The target is a PsbP C-terminal domain-containing protein from Mucilaginibacter: MKPSLLLTCVTAILFAVSCKGPDGKQGNTPPDTPLTVNVPAAAKPDASMNNGVYSTAEYQISIPTGWEQKDQLSNNYKLVMLVAPRVDNYSPNLNILKDDMKGKELDGYIRLNLEKMATMNLTNQKNGDLVIDGVKGKFLTYNYTIEGRNIAIKTYVIPKNGVAYVLTGSCLESQAATYQKQFDDVANTFKLK

The starting design is an 80-residue minibinder: MELTEEEKEFMKRIEKLIIKLKNLPKNFIPPMIYIIVQVTPPESRKVLAKILRVILKKHSDDEGIKRIIEDILEIIKEAE

The site is a sheet with helices and loops at its edges. Binder helix 2 lies across it, meeting hydrophobic target residues such as Leu97, Ile151 and Ile153 and ending near the target's Arg86 and Arg149. Helix 1 reaches target Met120 and Glu147, while helix 4 runs past target Gln72 and Ser74.

All structures and outcomes here are computed, with no experiment behind them. Each variant is compared with its parent, the best binder design so far.

## Variant 1

Arg67→Phe with Ala79→Arg is predicted to be harmless, but offers no gain and is not kept. Neither helix 4 position has a lasting contact in the parent. Phe67 now meets target Asn76, while Arg79 brings positive charge near target Arg86.

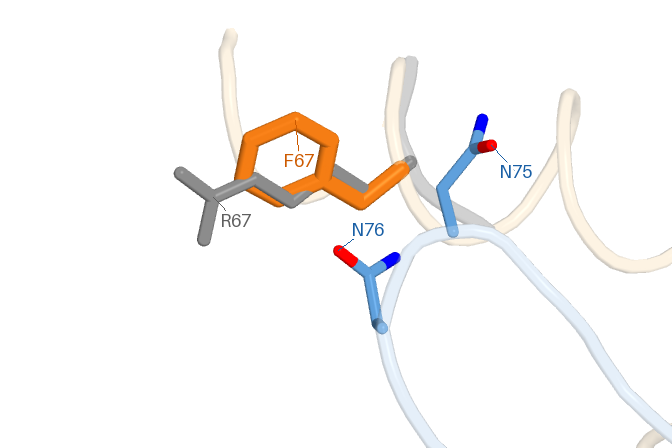
Arg67→Phe beside target Asn75 and Asn76, with the old side chain gray, the new one orange and target residues blue. In every panel, a dashed line is a polar contact in that particular model; the text follows the consensus of the predictions, so the two can differ.

## Variant 2

With Asn27→Leu and Val39→Tyr, the modelled interaction gets weaker. Leu27 gives up a hydrogen bond to target Tyr109 and reaches Thr155 and Val166. At the other end of helix 2, Tyr39 loses valine's contacts with target Tyr90, Ile146 and Ile151, and the binder shifts. The ring may be too large, though either mutation could be responsible.

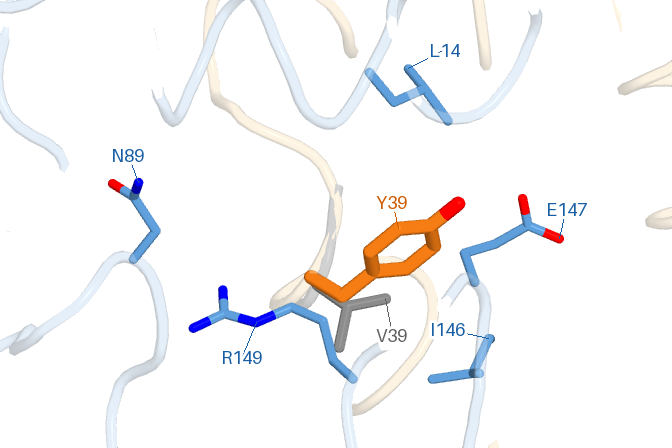
Val39→Tyr near target Ile146, Glu147 and Arg149, with the old binder overlaid on the new pose.

## Variant 3

Gln38→Arg is predicted to be harmful. The glutamine, in helix 2, hydrogen-bonds to target Arg86 and the backbone of Ser91. Arginine loses both bonds and puts its own positive charge beside Arg86, which probably explains why the binder moves.

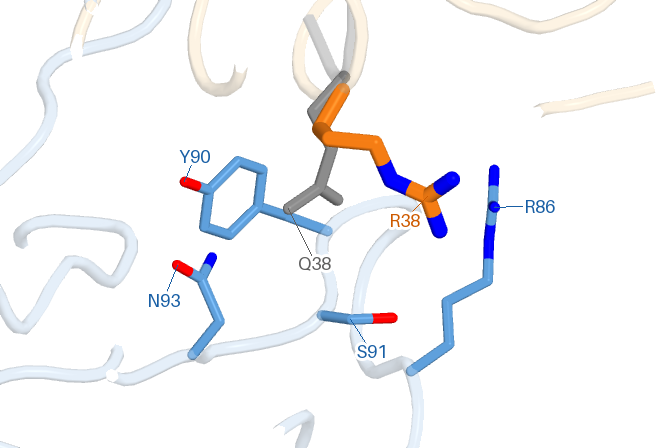
Gln38→Arg among target Arg86, Tyr90 and Ser91.

## Variant 4

Ile35→Tyr plus Asp71→Thr comes out behind in the prediction. Thr71 preserves the hydrogen bond to target Ser74, but the central Tyr35 loses target Ile153. The binder repositions, and its Leu17, Pro25 and Phe28 shed contacts too. Crowding by tyrosine is plausible, but that mutation is not tested alone.

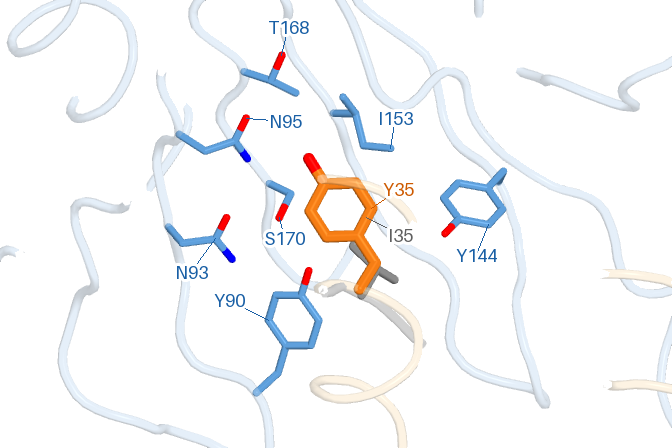
Ile35→Tyr near target Tyr144, Ile153 and Ser170.

## Variant 5

The Asn27→Ala variant is predicted to bind more tightly and becomes the parent. At the start of helix 2, alanine stays against target Asp99 and trades the hydrogen bond to Tyr109 for contact with Val166. Perhaps that bond does not repay the cost of stripping water from the asparagine amide.

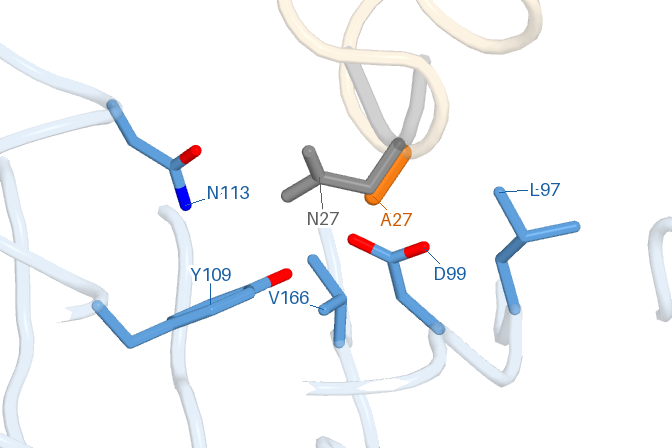
Asn27→Ala beside target Asp99, Tyr109 and Val166.

## Variant 6

Val39→Lys with Arg45→Leu is far less likely to bind, by the model. Leu45, in helix 3, removes a positive charge near target Arg86 but finds no stable partner. Lys39 loses target Ile151 and sits close to target Arg149. Repulsion in a largely hydrophobic spot seems the likelier cause, although the pair is not separated.

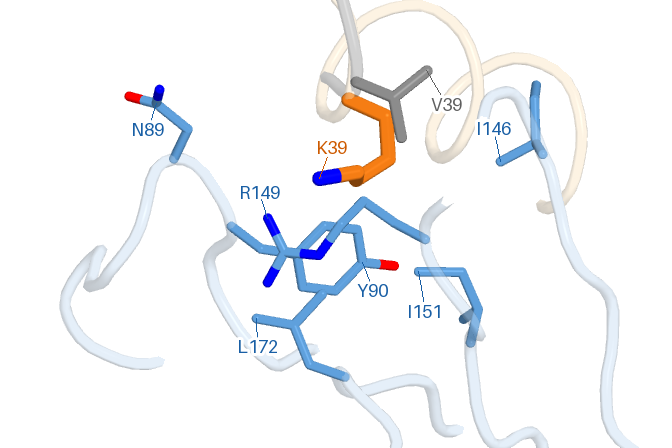
Val39→Lys near target Tyr90, Arg149 and Ile151, with the old binder superimposed on the new pose.

## Variant 7

Pro31→Ser and Tyr34→Arg together leave the modelled interaction about as strong, so the parent stays. These helix 2 positions lose target Asn95 and Asn93, respectively, while keeping Thr168 and Met81. The asparagine contacts appear dispensable.

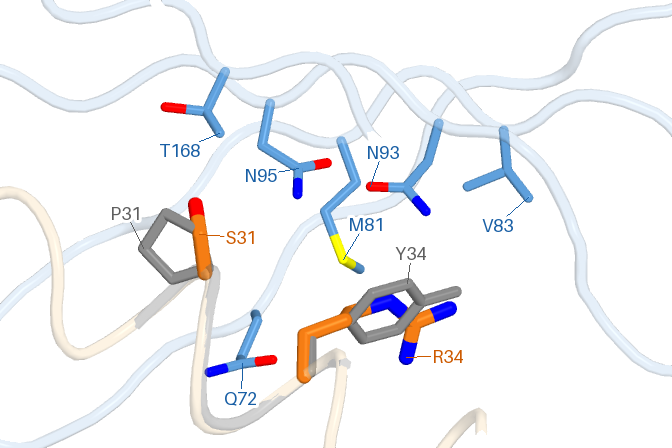
Tyr34→Arg and Pro31→Ser with target Met81, Asn93, Asn95 and Thr168.

## Variant 8

Arg67→Leu makes no real difference to the prediction and is dropped. Arginine only grazes target Asn76, and leucine only grazes Asn75, so there is probably little to gain or lose.

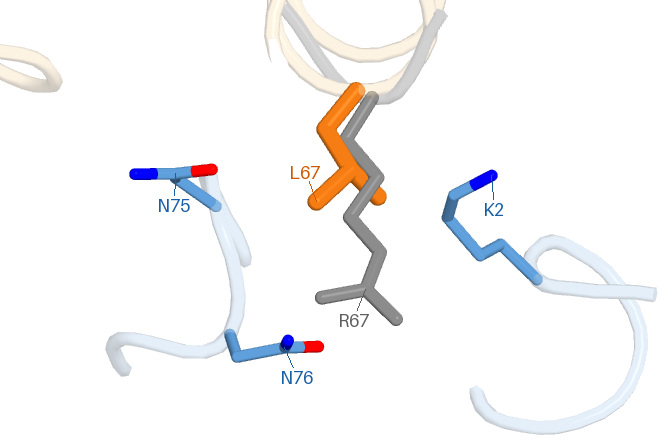
Arg67→Leu near target Asn75 and Asn76.

## Variant 9

Met32→Phe comes out level in the prediction and is not carried forward. From helix 2, methionine touches target Tyr144, whereas the ring also reaches Met117, Met120, Leu122 and Ile153. Meanwhile, binder Leu17 loses target Tyr144 and Ile146, which may cancel the extra hydrophobic packing.

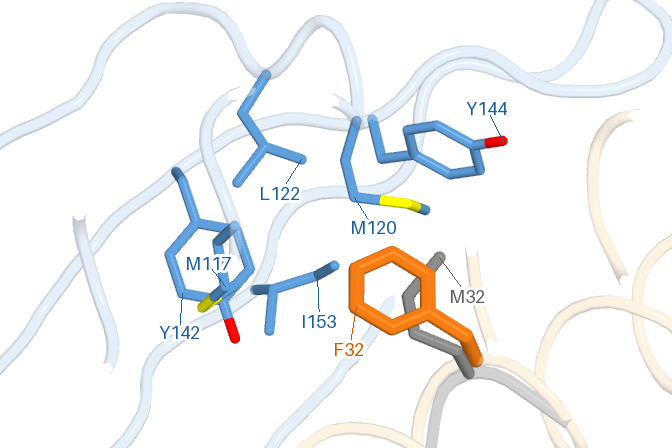
Met32→Phe among target Met117, Met120, Leu122, Tyr144 and Ile153.

## Variant 10

Ile29→Val is predicted to be harmless, and the parent stands. Neither side chain holds a contact with the target from this helix 2 position, so removing a methyl group presumably matters little.

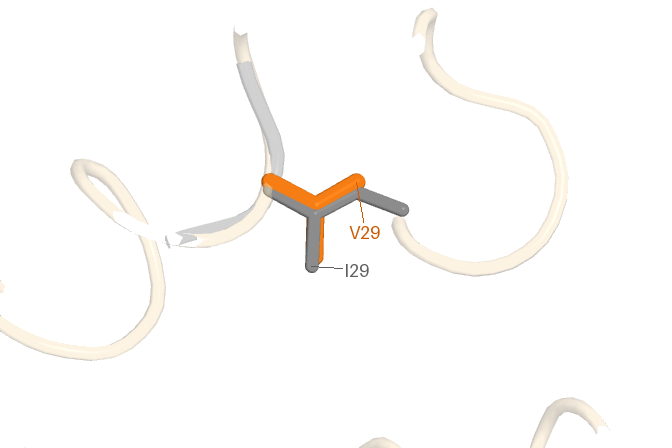
Ile29→Val, with no target residue close enough to draw.

## Variant 11

On its own, Pro31→Ser leaves predicted binding essentially unchanged and is not kept. Serine stays against target Thr168 and hydrogen-bonds to Asn95. Any benefit may be offset as binder Ile35 and Ile36 lose target Ser170 and Ile146, respectively.

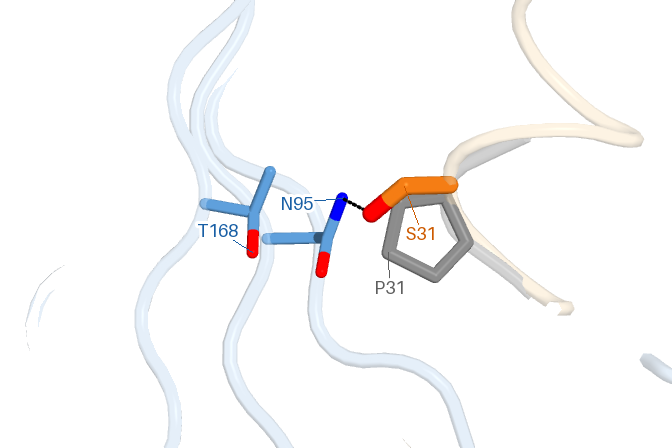
Pro31→Ser beside target Asn95 and Thr168.

## Variant 12

Ala27→Phe with Tyr34→Gln roughly ties with the parent in the prediction and does not replace it. Phe27 reaches a broad target patch including Tyr109, Met117, Leu140 and Val157, while Gln34 loses target Met81. The binder shifts, and its Leu17 and Leu24 give up hydrophobic contacts, so packing seems merely redistributed.

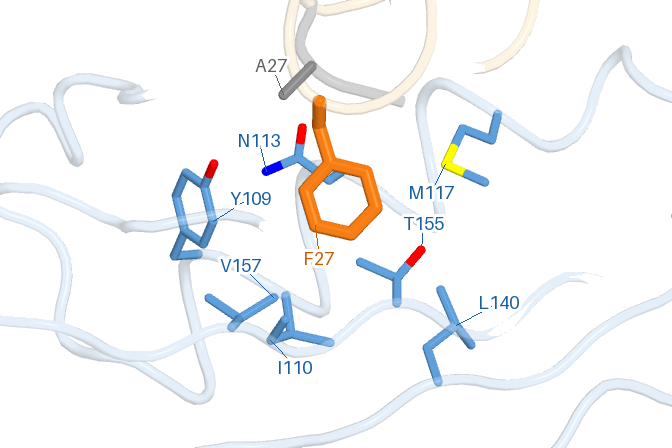
Ala27→Phe among target Tyr109, Met117, Leu140 and Val157.

## Variant 13

By the model, Arg67→His plus Glu74→Leu is about as likely to bind as the parent, which stays. His67 rests against target Asn76, and position 74 swaps a glancing contact with target Gln72 for similarly faint ones with Leu73 and Ser74. Although the binder moves, both positions remain peripheral.

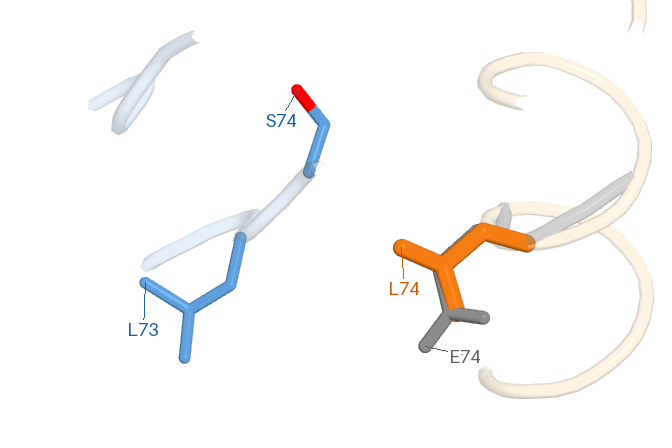
Glu74→Leu near target Leu73 and Ser74, with the old binder overlaid on the new pose.

## Variant 14

Phe10→Tyr and Lys20→Met are predicted to be neutral together and are set aside. These helix 1 positions keep their respective target partners, Glu147 and Met120. That fits the chemistry, since tyrosine preserves the ring and methionine resembles lysine's nonpolar stem.

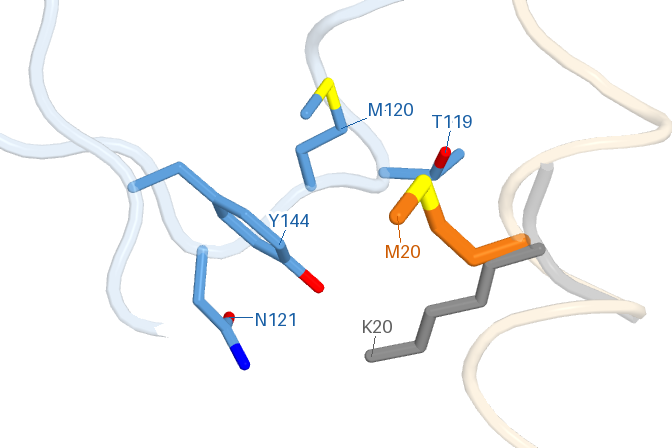
Lys20→Met beside target Thr119, Met120 and Asn121.

## Variant 15

With Gln38→Glu, the modelled interaction hardly changes in strength, so the parent remains. Glutamate retains contact with target Tyr90 and Ser91, adding hydrogen bonding and a salt bridge to target Arg86. The cost of partly burying a charge may absorb the gain.

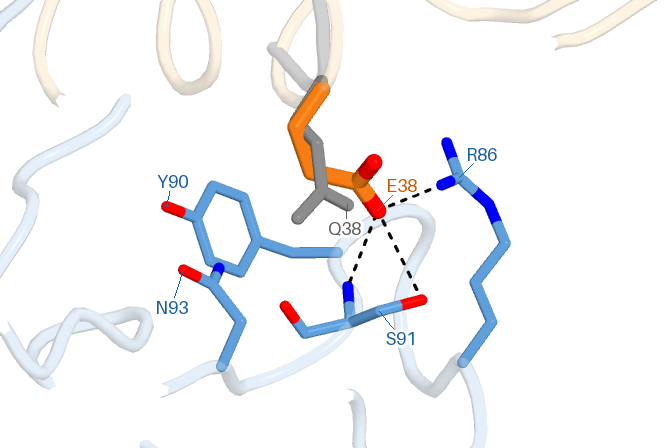
Gln38→Glu with target Arg86, Tyr90 and Ser91.

## Variant 16

Combining Gln38→Glu with Ile75→Glu is predicted to be helpful, and both mutations enter the parent. Glu38 again pairs with target Arg86. On helix 4, Glu75 hydrogen-bonds to target Gln72, a polar residue that isoleucine simply leans against. The backbones of binder Lys26 and Ala27 also gain hydrogen bonds to target Asn75 and Tyr77, though Ala27 loses Val166.

Since Glu38 alone is neutral, Glu75 appears to tip the balance, either by itself or in cooperation with Glu38.

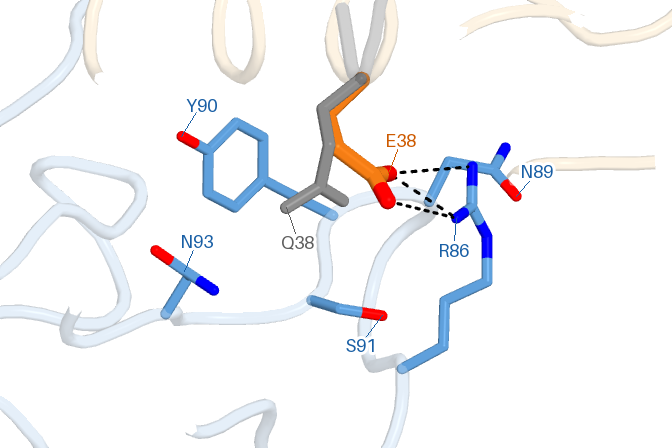
Gln38→Glu among target Arg86, Asn89, Tyr90 and Ser91.

## Variant 17

Glu78→Asn has no appreciable predicted effect and is not adopted. Both side chains merely brush the target around Gln72, so this charge near the end of helix 4 probably contributes little.

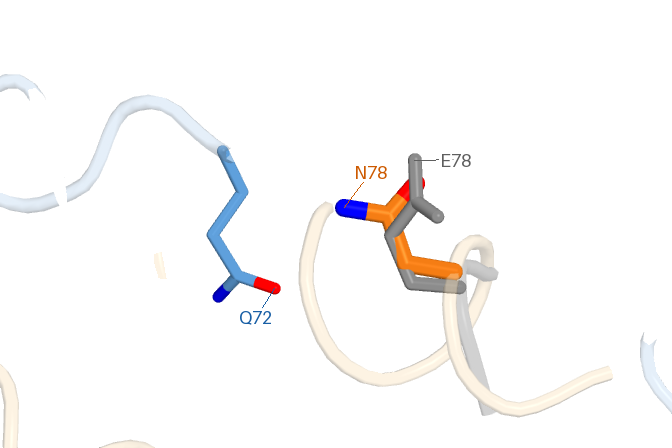
Glu78→Asn near target Gln72, with the old binder superimposed on the new pose.

## Variant 18

Phe10→Trp with Glu80→Ser is predicted to bind about as tightly as the parent, which is retained. The larger ring makes only marginal contact with target Glu147, where phenylalanine rests against it. The binder's terminal residue has no steady partner either way.

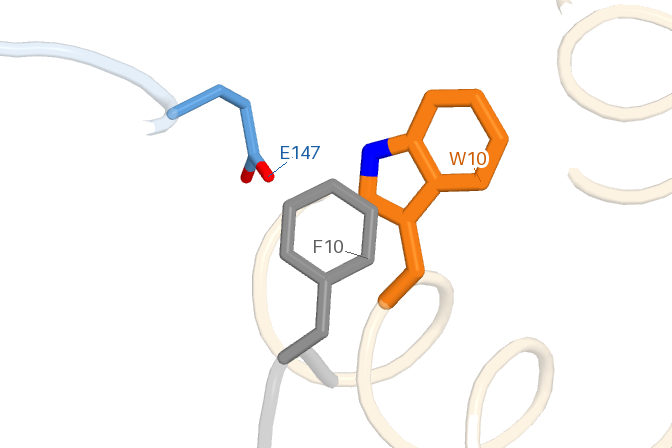
Phe10→Trp beside target Glu147.

## What the target wants

The best design carries Asn27→Ala, Gln38→Glu and Ile75→Glu. It has a confidently modelled interface and is predicted to bind more tightly than the starting design.

Its sequence is: MELTEEEKEFMKRIEKLIIKLKNLPKAFIPPMIYIIVEVTPPESRKVLAKILRVILKKHSDDEGIKRIIEDILEEIKEAE

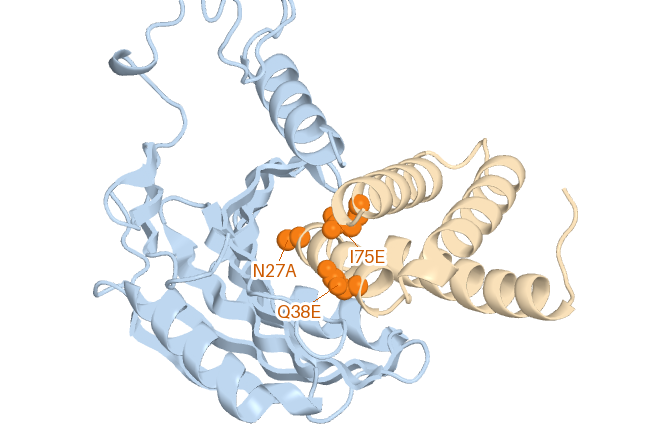
The final complex, with the target pale blue, the binder pale orange and side chains that differ from the start as orange spheres.

The predictions favor a hydrophobic face on helix 2. Binder Phe28 sits against target Met117 and Leu140, Ile35 against target Ile151 and Ile153, and Val39 against target Tyr90, Ile146 and Ile151. Binder Leu17 and Leu24 extend that surface, and alanine is preferred to asparagine at position 27.

Around this core, they favor matched polar groups: binder Glu38 facing target Arg86 in combination with Glu75 facing target Gln72. Binder Arg13 also keeps a salt bridge to target Glu147, though no variant tests it. Binder positions 10, 31, 34 and 67 tolerate varied replacements, while variants with phenylalanine at 27 or 32 gain local contacts without predicted benefit.

The predictions argue against arginine at binder position 38, next to target Arg86. With less certainty, because the evidence comes from paired mutations, they also argue against lysine at 39 and bulky tyrosine at 35 or 39, where compact, branched hydrophobic side chains remain the safer choice.